Engineer: A helix-borne tyrosine lies amid the site on our target, the molybdopterin synthase catalytic subunit from Alphaproteobacteria.

The target sequence is: MIKIQKEDFNLENEISFIKSQHSNIGAVSTFVGYVRNINDKKNVTSIDLEVYPEMAEKSLLEICDQAKKNWKLIDILVIHRFGALNVNQKIVLVATFAIHRHDSMAACNYIMDYLKQDAPFWKKEYYDNDYKWLQNTTKTI

The starting nanobody is: QLQLVESGGGLVQAGGSMRLSCAASRNVRFHDVGWHRQAPGKQRELVAKIIARYPAYADSVKGRFTISRDNTKNTVYLQMNSLKVEDTAVYYCAAYLASERKTYWGQGTQVTVSS

A model of the two together, with the target as the first chain:
């Protein structure tokens, strides 16, 4: 399941919902990304994540399908936010569900490598006491 | 459309080494890319594959062959060491694009191992 959304999400509720649908999940591997308050020697107050949602969803679907071909997964959950996010807010959840830990861990790492390296998300950072809009785009969160 | 072009094949003596290259026309870093081979009179078989940084090998080549990639050139390599006469085959590069449910194939490169 891939969700590209502005809205925050509840980590425990999302994982529990998927676990309630299956009786054979032996391992869940998760990565959660957050907005930090310090980046590149500046105090960050917020970020703005830009995305083309249809392209991002299509690309993530391809990556999730590749992961399912290469590892024995029960389910995959990817939630990626966009828009304005404040310090300490969640950015992304990747959760991989498998019978065995090796498959869940390897697939989770593979999906995160994609999100850091090739995913079509662009980040603008804002910092305290400065209202200048700094347009620096990065593909990593 | 994805195009795959193999290179690096040829004649080598048993015990020798050879490196095959597969140049892709676009980024395949997070796609399942692999090498298959077909010996005369035999079916095509998987030799090695790589997805991102995760390689996998057929038992017959483990410890002798190494698959790797150079993402700056969209190229996947097969380093073949300790070559045996039974490694003689046409070697094909293949890539699977899940969104298209399609495997793309190169035209193949001949590898001949002489005794």
């Amino acid at each position: 399941m891939i969700k590209i959304q502005k809205e925050d999400f509840n980590l425990e509720n999302e994982i529990s919902f998927i676990k309630s649908q299956h009786s054979n999940i032996g391992a869940v591997s998760t990565f959660v990304g957050y907005v930090r308050n310090i980046n590149d020697k500046k105090n960050v107050t917020s970020i703005d994540l830009e995305v083309y949602p249809e392209m991002a969803e299509k690309s993530l679907l391809e990556i999730c399908d590749q992961a399912k071909k290469n590892w024995k997964l029960i389910d995959i959950l990817v939630i990626h936010r966009f828009g304005a996010l404040n310090v300490n807010q969640k950015i992304v959840l990747v959760a991989t569900f498998a019978i065995h830990r090796h498959d869940s861990m390897a697939a989770c790492n593979y999906i995160m490598d994609y999100l850091k390296q090739d995913a079509p998300f662009w980040k603008k950072e804002y910092y305290d006491n400065d209202y200048k809009w700094l347009q620096n785009t990065t593909k990593t969160i | 459309q994805l195009q795959l072009v193999e290179s690096g094949g040829g004649l080598v003596q048993a015990g020798g080494s050879m490196r095959l290259s597969c140049a892709a026309s676009r980024n395949v870093r997070f796609h399942d890319v692999g090498w298959h081979r077909q010996a005369p009179g035999k079916q095509r078989e998987l030799v090695a594959k790589i997805i991102a940084r995760y390689p996998a090998y057929a038992d017959s080549v483990k410890g002798r062959f190494t698959i790797s990639r150079d993402n700056t050139k969209n190229t996947v390599y097969l380093q073949m060491n300790s070559l045996k006469v039974e490694d003689t085959a046409v070697y094909y590069c293949a890539a699977y694009l899940a969104s298209e449910r399609k495997t793309y194939w190169g035209q193949g490169t001949q590898v001949t191992v002489s005794s």

How do they meet?

Analyst: That tyrosine is Y110, touched by the nanobody's CDR1 and CDR2 loops, while CDR3 lies along the target helix bearing E62, D65, Q66 and K69. Numbering is sequential along each chain, with no antibody scheme. All structures and binding outcomes here are computed predictions, not measurements.

Engineer: Is R29K a gain or a loss for binding?

Analyst: Neither, by prediction, so the starting design remains the incumbent, our best so far. In CDR1, lysine keeps arginine's hydrogen bond to target Q117 but loses the salt bridge with D118. Binder D32's bridge to target K69 also goes, suggesting that neither bridge is decisive.

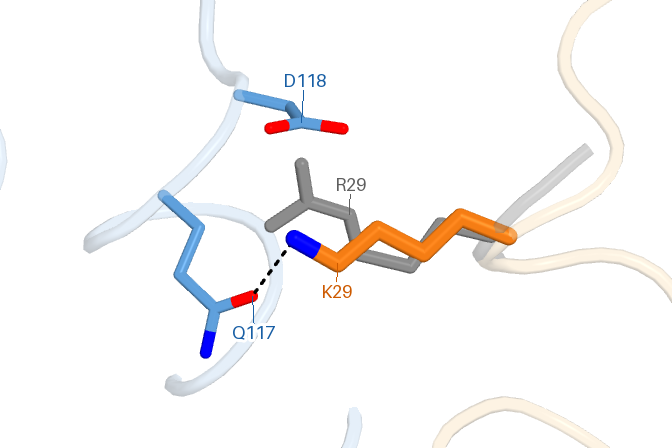
R29K beside target Q117 and D118, with the old side chain gray, the new one orange and target residues blue. Dashes in these pictures mark polar contacts in a single prediction; a bond that most other predictions lack is treated as absent in the text.

Engineer: Is F30I predicted to improve on the incumbent?

Analyst: No, it is a large step backward. This CDR1 phenylalanine rests against target I63, Y110, D113, Y114, Q117 and D118, and its backbone hydrogen-bonds to Y110. The mutant cannot be placed reliably, perhaps because smaller, branched isoleucine cannot cover the same surface.

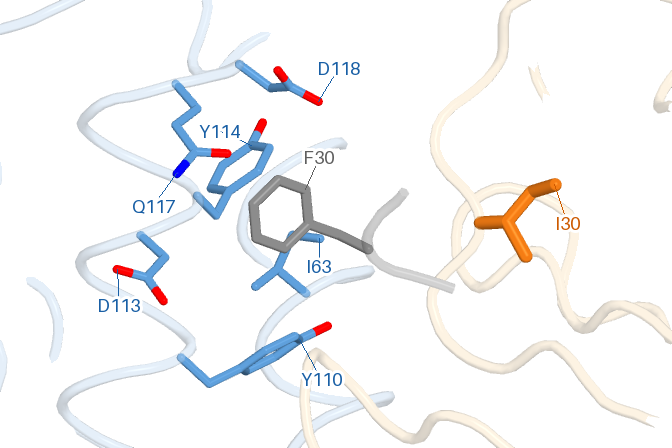
F30I overlaid on the earlier pose, among target I63, Y110, D113, Y114, Q117 and D118.

Engineer: Would D32T compromise the binder's hold?

Analyst: Unlikely; the predicted hold tightens, and this mutant becomes the incumbent. The CDR1 residue gives up its salt bridge with target K69, keeps its backbone bond to Q66, and adds hydrogen bonds to Q66 and N70. A hydroxyl seems to suit those amides better than a carboxylate does.

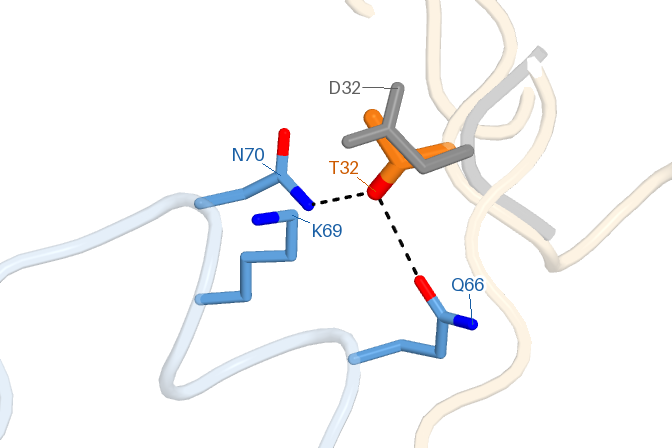
D32T beside target Q66, K69 and N70.

Engineer: Evaluate Y54F with Y96F: better binder, worse or equivalent?

Analyst: Far worse in the prediction, with no dependable pose. In the incumbent, CDR2's Y54 lies against target W71 and Y110, while CDR3's Y96 touches target K69 and bonds to Q66 through its backbone. Both changes remove a hydroxyl, so at least one hydroxyl may matter, though these contacts don't show why.

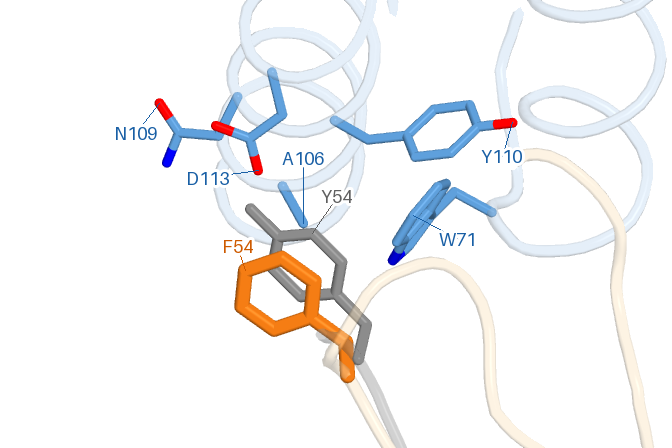
Y54F overlaid on the earlier pose, near target W71, A106, N109, Y110 and D113.

Engineer: Is H31N with T32D a gain or a loss?

Analyst: A large predicted loss, leaving the pose uncertain. CDR1's H31 hydrogen-bonds to target E62 and leans on Q66, which shorter asparagine may not manage. T32D also removes the hydroxyl serving target Q66 and N70, so the blame cannot go to H31N alone.

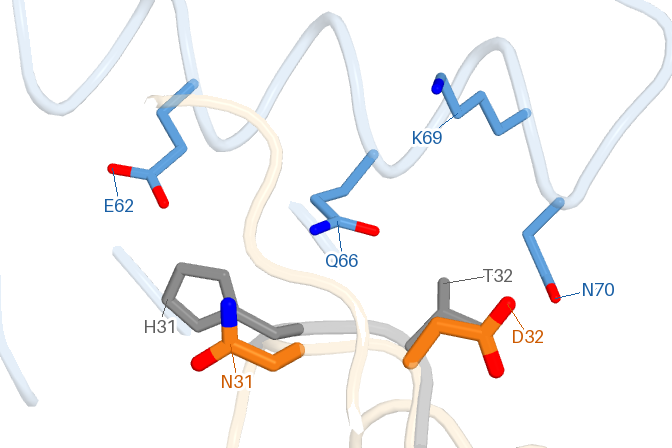
H31N and T32D beside target E62, Q66, K69 and N70.

Engineer: Does H31G with A98H improve on the incumbent?

Analyst: No, it is computed to be much worse, with no convincing placement. Glycine removes the side chain that meets target E62 and Q66. Histidine adds bulk in CDR3, where A98 fits against target D65 and Q66 and makes a backbone bond to E62. Either change could be responsible.

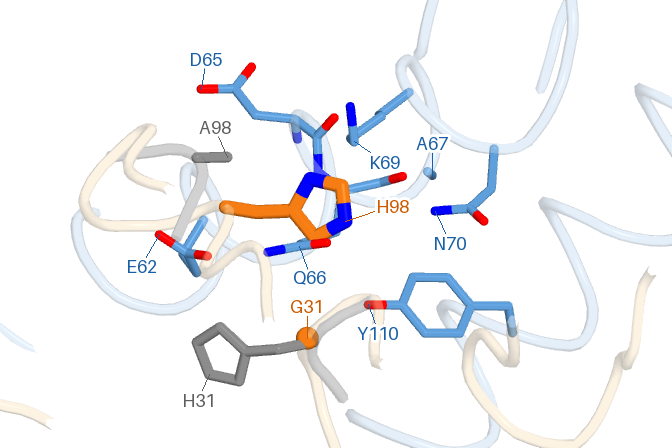
H31G and A98H overlaid on the earlier pose, with target residues including E62, D65 and Q66.

Engineer: Would L97S compromise the hold?

Analyst: Yes, the modelled hold weakens. This CDR3 leucine only grazes target E62 and Q66, and serine just brushes Q66. Binder Y54 gains contact with target A106, but binder H31 and S99 lose hydrogen bonds to target E62, and H31 comes off Q66. The cost therefore looks indirect.

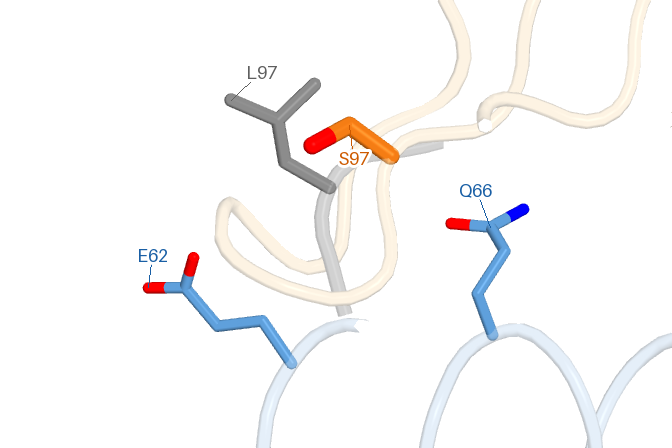
L97S beside target E62 and Q66.

Engineer: Evaluate Y96Q: better, worse or equivalent?

Analyst: A worse binder, by prediction. Glutamine retains the backbone bond to target Q66 but loses the packing on K69, whose hydrocarbon stem probably prefers a ring. Binder H31 and A52 also lose contacts, and new ones from Y54 and L97 apparently don't compensate.

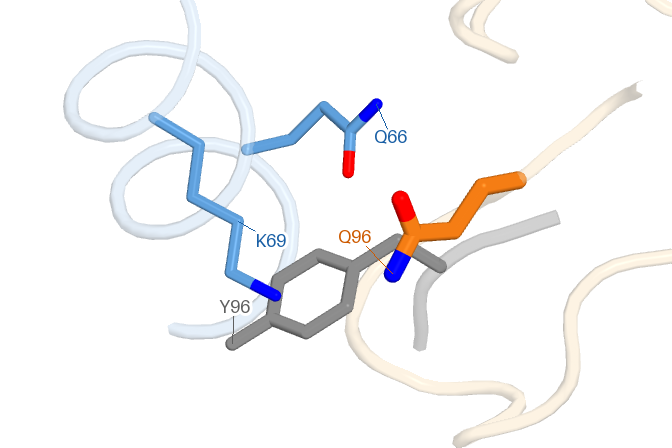
Y96Q beside target Q66 and K69.

Engineer: Is I51P a gain or a loss?

Analyst: A heavy predicted loss, with no trustworthy pose. CDR2's I51 nestles among target Q66, N70, W71 and Y110. Proline offers less nonpolar reach and constrains the backbone, so it may spoil both the packing and the loop's shape.

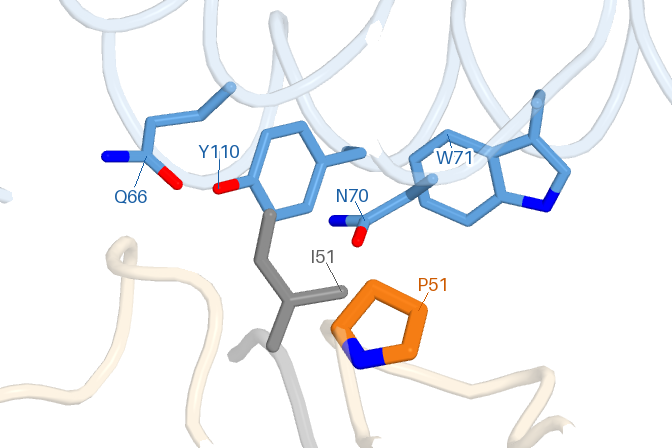
I51P among target Q66, N70, W71 and Y110.

Engineer: Is R53Y expected to be an improvement?

Analyst: No, a step backward. CDR2's R53 forms a salt bridge with target D113, which neutral tyrosine cannot reproduce. That is a plausible cause, although the mutant's pose is too uncertain to read.

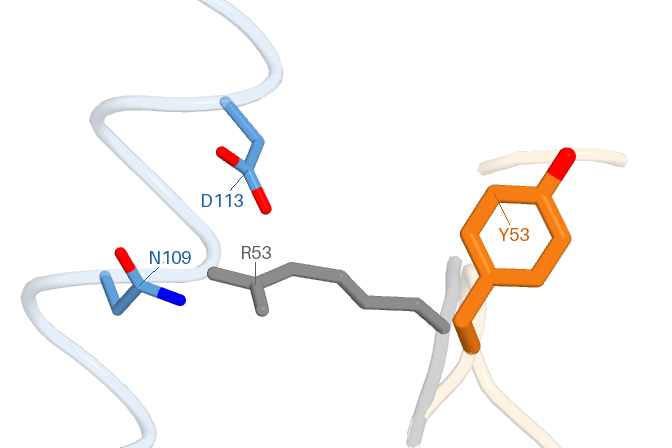
R53Y beside target N109 and D113.

Engineer: Would A98H alone compromise the hold?

Analyst: Yes, severely, according to the prediction, and no clear pose emerges. Histidine probably crowds target D65 and Q66, disturbing the backbone bond to E62. This change suffices for a large loss, so the earlier pairing leaves H31G's own effect unknown.

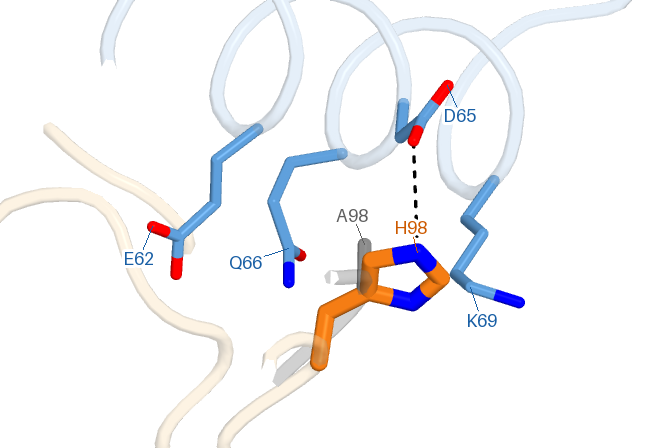
A98H beside target E62, D65, Q66 and K69.

Engineer: Evaluate L97S with A98G.

Analyst: A better predicted binder, and both changes enter the incumbent. S97 only skims the target. G98 keeps the backbone bond to target E62 while shedding alanine's packing on D65 and Q66, and binder R101 gains a salt bridge with D65. Since L97S alone hurts, glycine seems to make the difference, perhaps by letting CDR3 resettle, though it may need serine beside it.

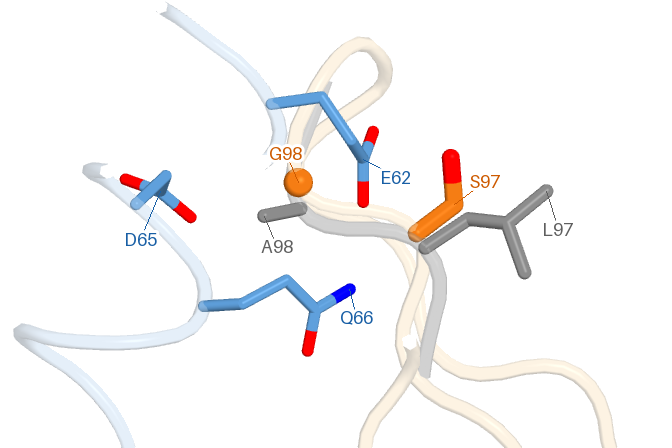
L97S and A98G beside target E62, D65 and Q66.

Engineer: Is G98F a gain or a loss?

Analyst: A large computed loss, without a reliable placement. Glycine brings its backbone close enough to bond with target E62, and a phenyl ring, like histidine's ring, probably finds no room against that helix.

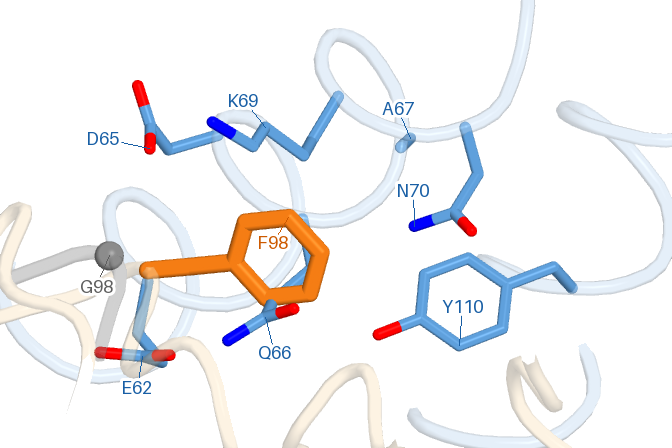
G98F overlaid on the earlier pose, with target residues including E62, D65 and Q66.

Engineer: Does R53L improve on the incumbent?

Analyst: No, a predicted step backward. Leucine loses the bridge to target D113 and finds no lasting contact. Binder H31 leaves target E62 and Q66, while binder Y54 trades target Y110 for A106 and N109. Together with R53Y, this suggests that positive charge matters here.

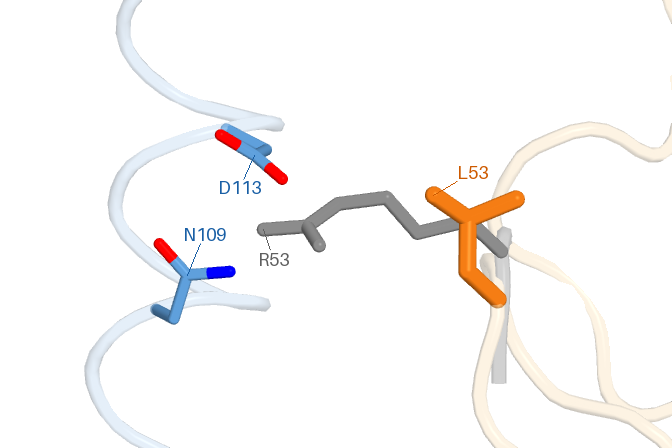
R53L beside target N109 and D113.

Engineer: Would P55T compromise the hold?

Analyst: Unlikely; the hold is expected to tighten, and the change is kept. Neither residue at this CDR2 position touches the target consistently. Binder T32 gains packing on target K69, while binder I51 loses it on target W71. Replacing proline may relax the loop, but the contacts don't explain the gain.

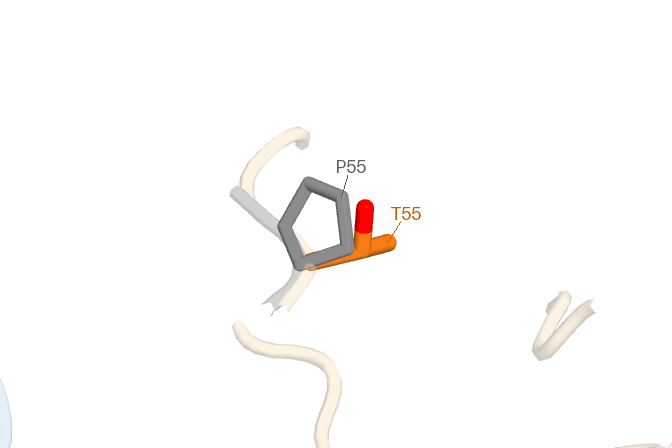
P55T, with no target residue near enough to be drawn.

Engineer: Which design is best overall?

Analyst: The one carrying D32T, P55T, L97S and A98G, predicted to bind far better than the start, with a confidently modelled interface.

Its sequence is: QLQLVESGGGLVQAGGSMRLSCAASRNVRFHTVGWHRQAPGKQRELVAKIIARYTAYADSVKGRFTISRDNTKNTVYLQMNSLKVEDTAVYYCAAYSGSERKTYWGQGTQVTVSS

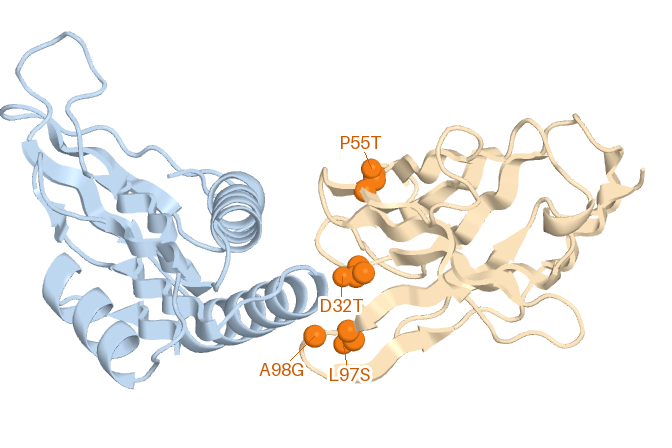
The final complex, with the target pale blue, the binder pale orange and side chains that differ from the start as orange spheres.

Engineer: What does this target want from a binder?

Analyst: Around target Y110, the predictions favor an aromatic ring at binder position 30 and nonpolar packing at 51, with a positive side chain at 53 facing target D113. Along the other helix, they favor threonine at binder position 32 for target Q66 and N70, tyrosine at binder 96 against target K69, and a tiny residue at binder 98. Glycine paired with S97 does best there, with binder R101 reaching target D65. Away from direct contact, they prefer threonine to proline at binder 55.

On the binder, they tolerate lysine at 29 but argue against bulk at 98, proline at 51, neutral replacements at 53, L97S alone, and removing the hydroxyls of Y54 and Y96 together. Keeping H31 looks prudent, though no mutant isolates its role.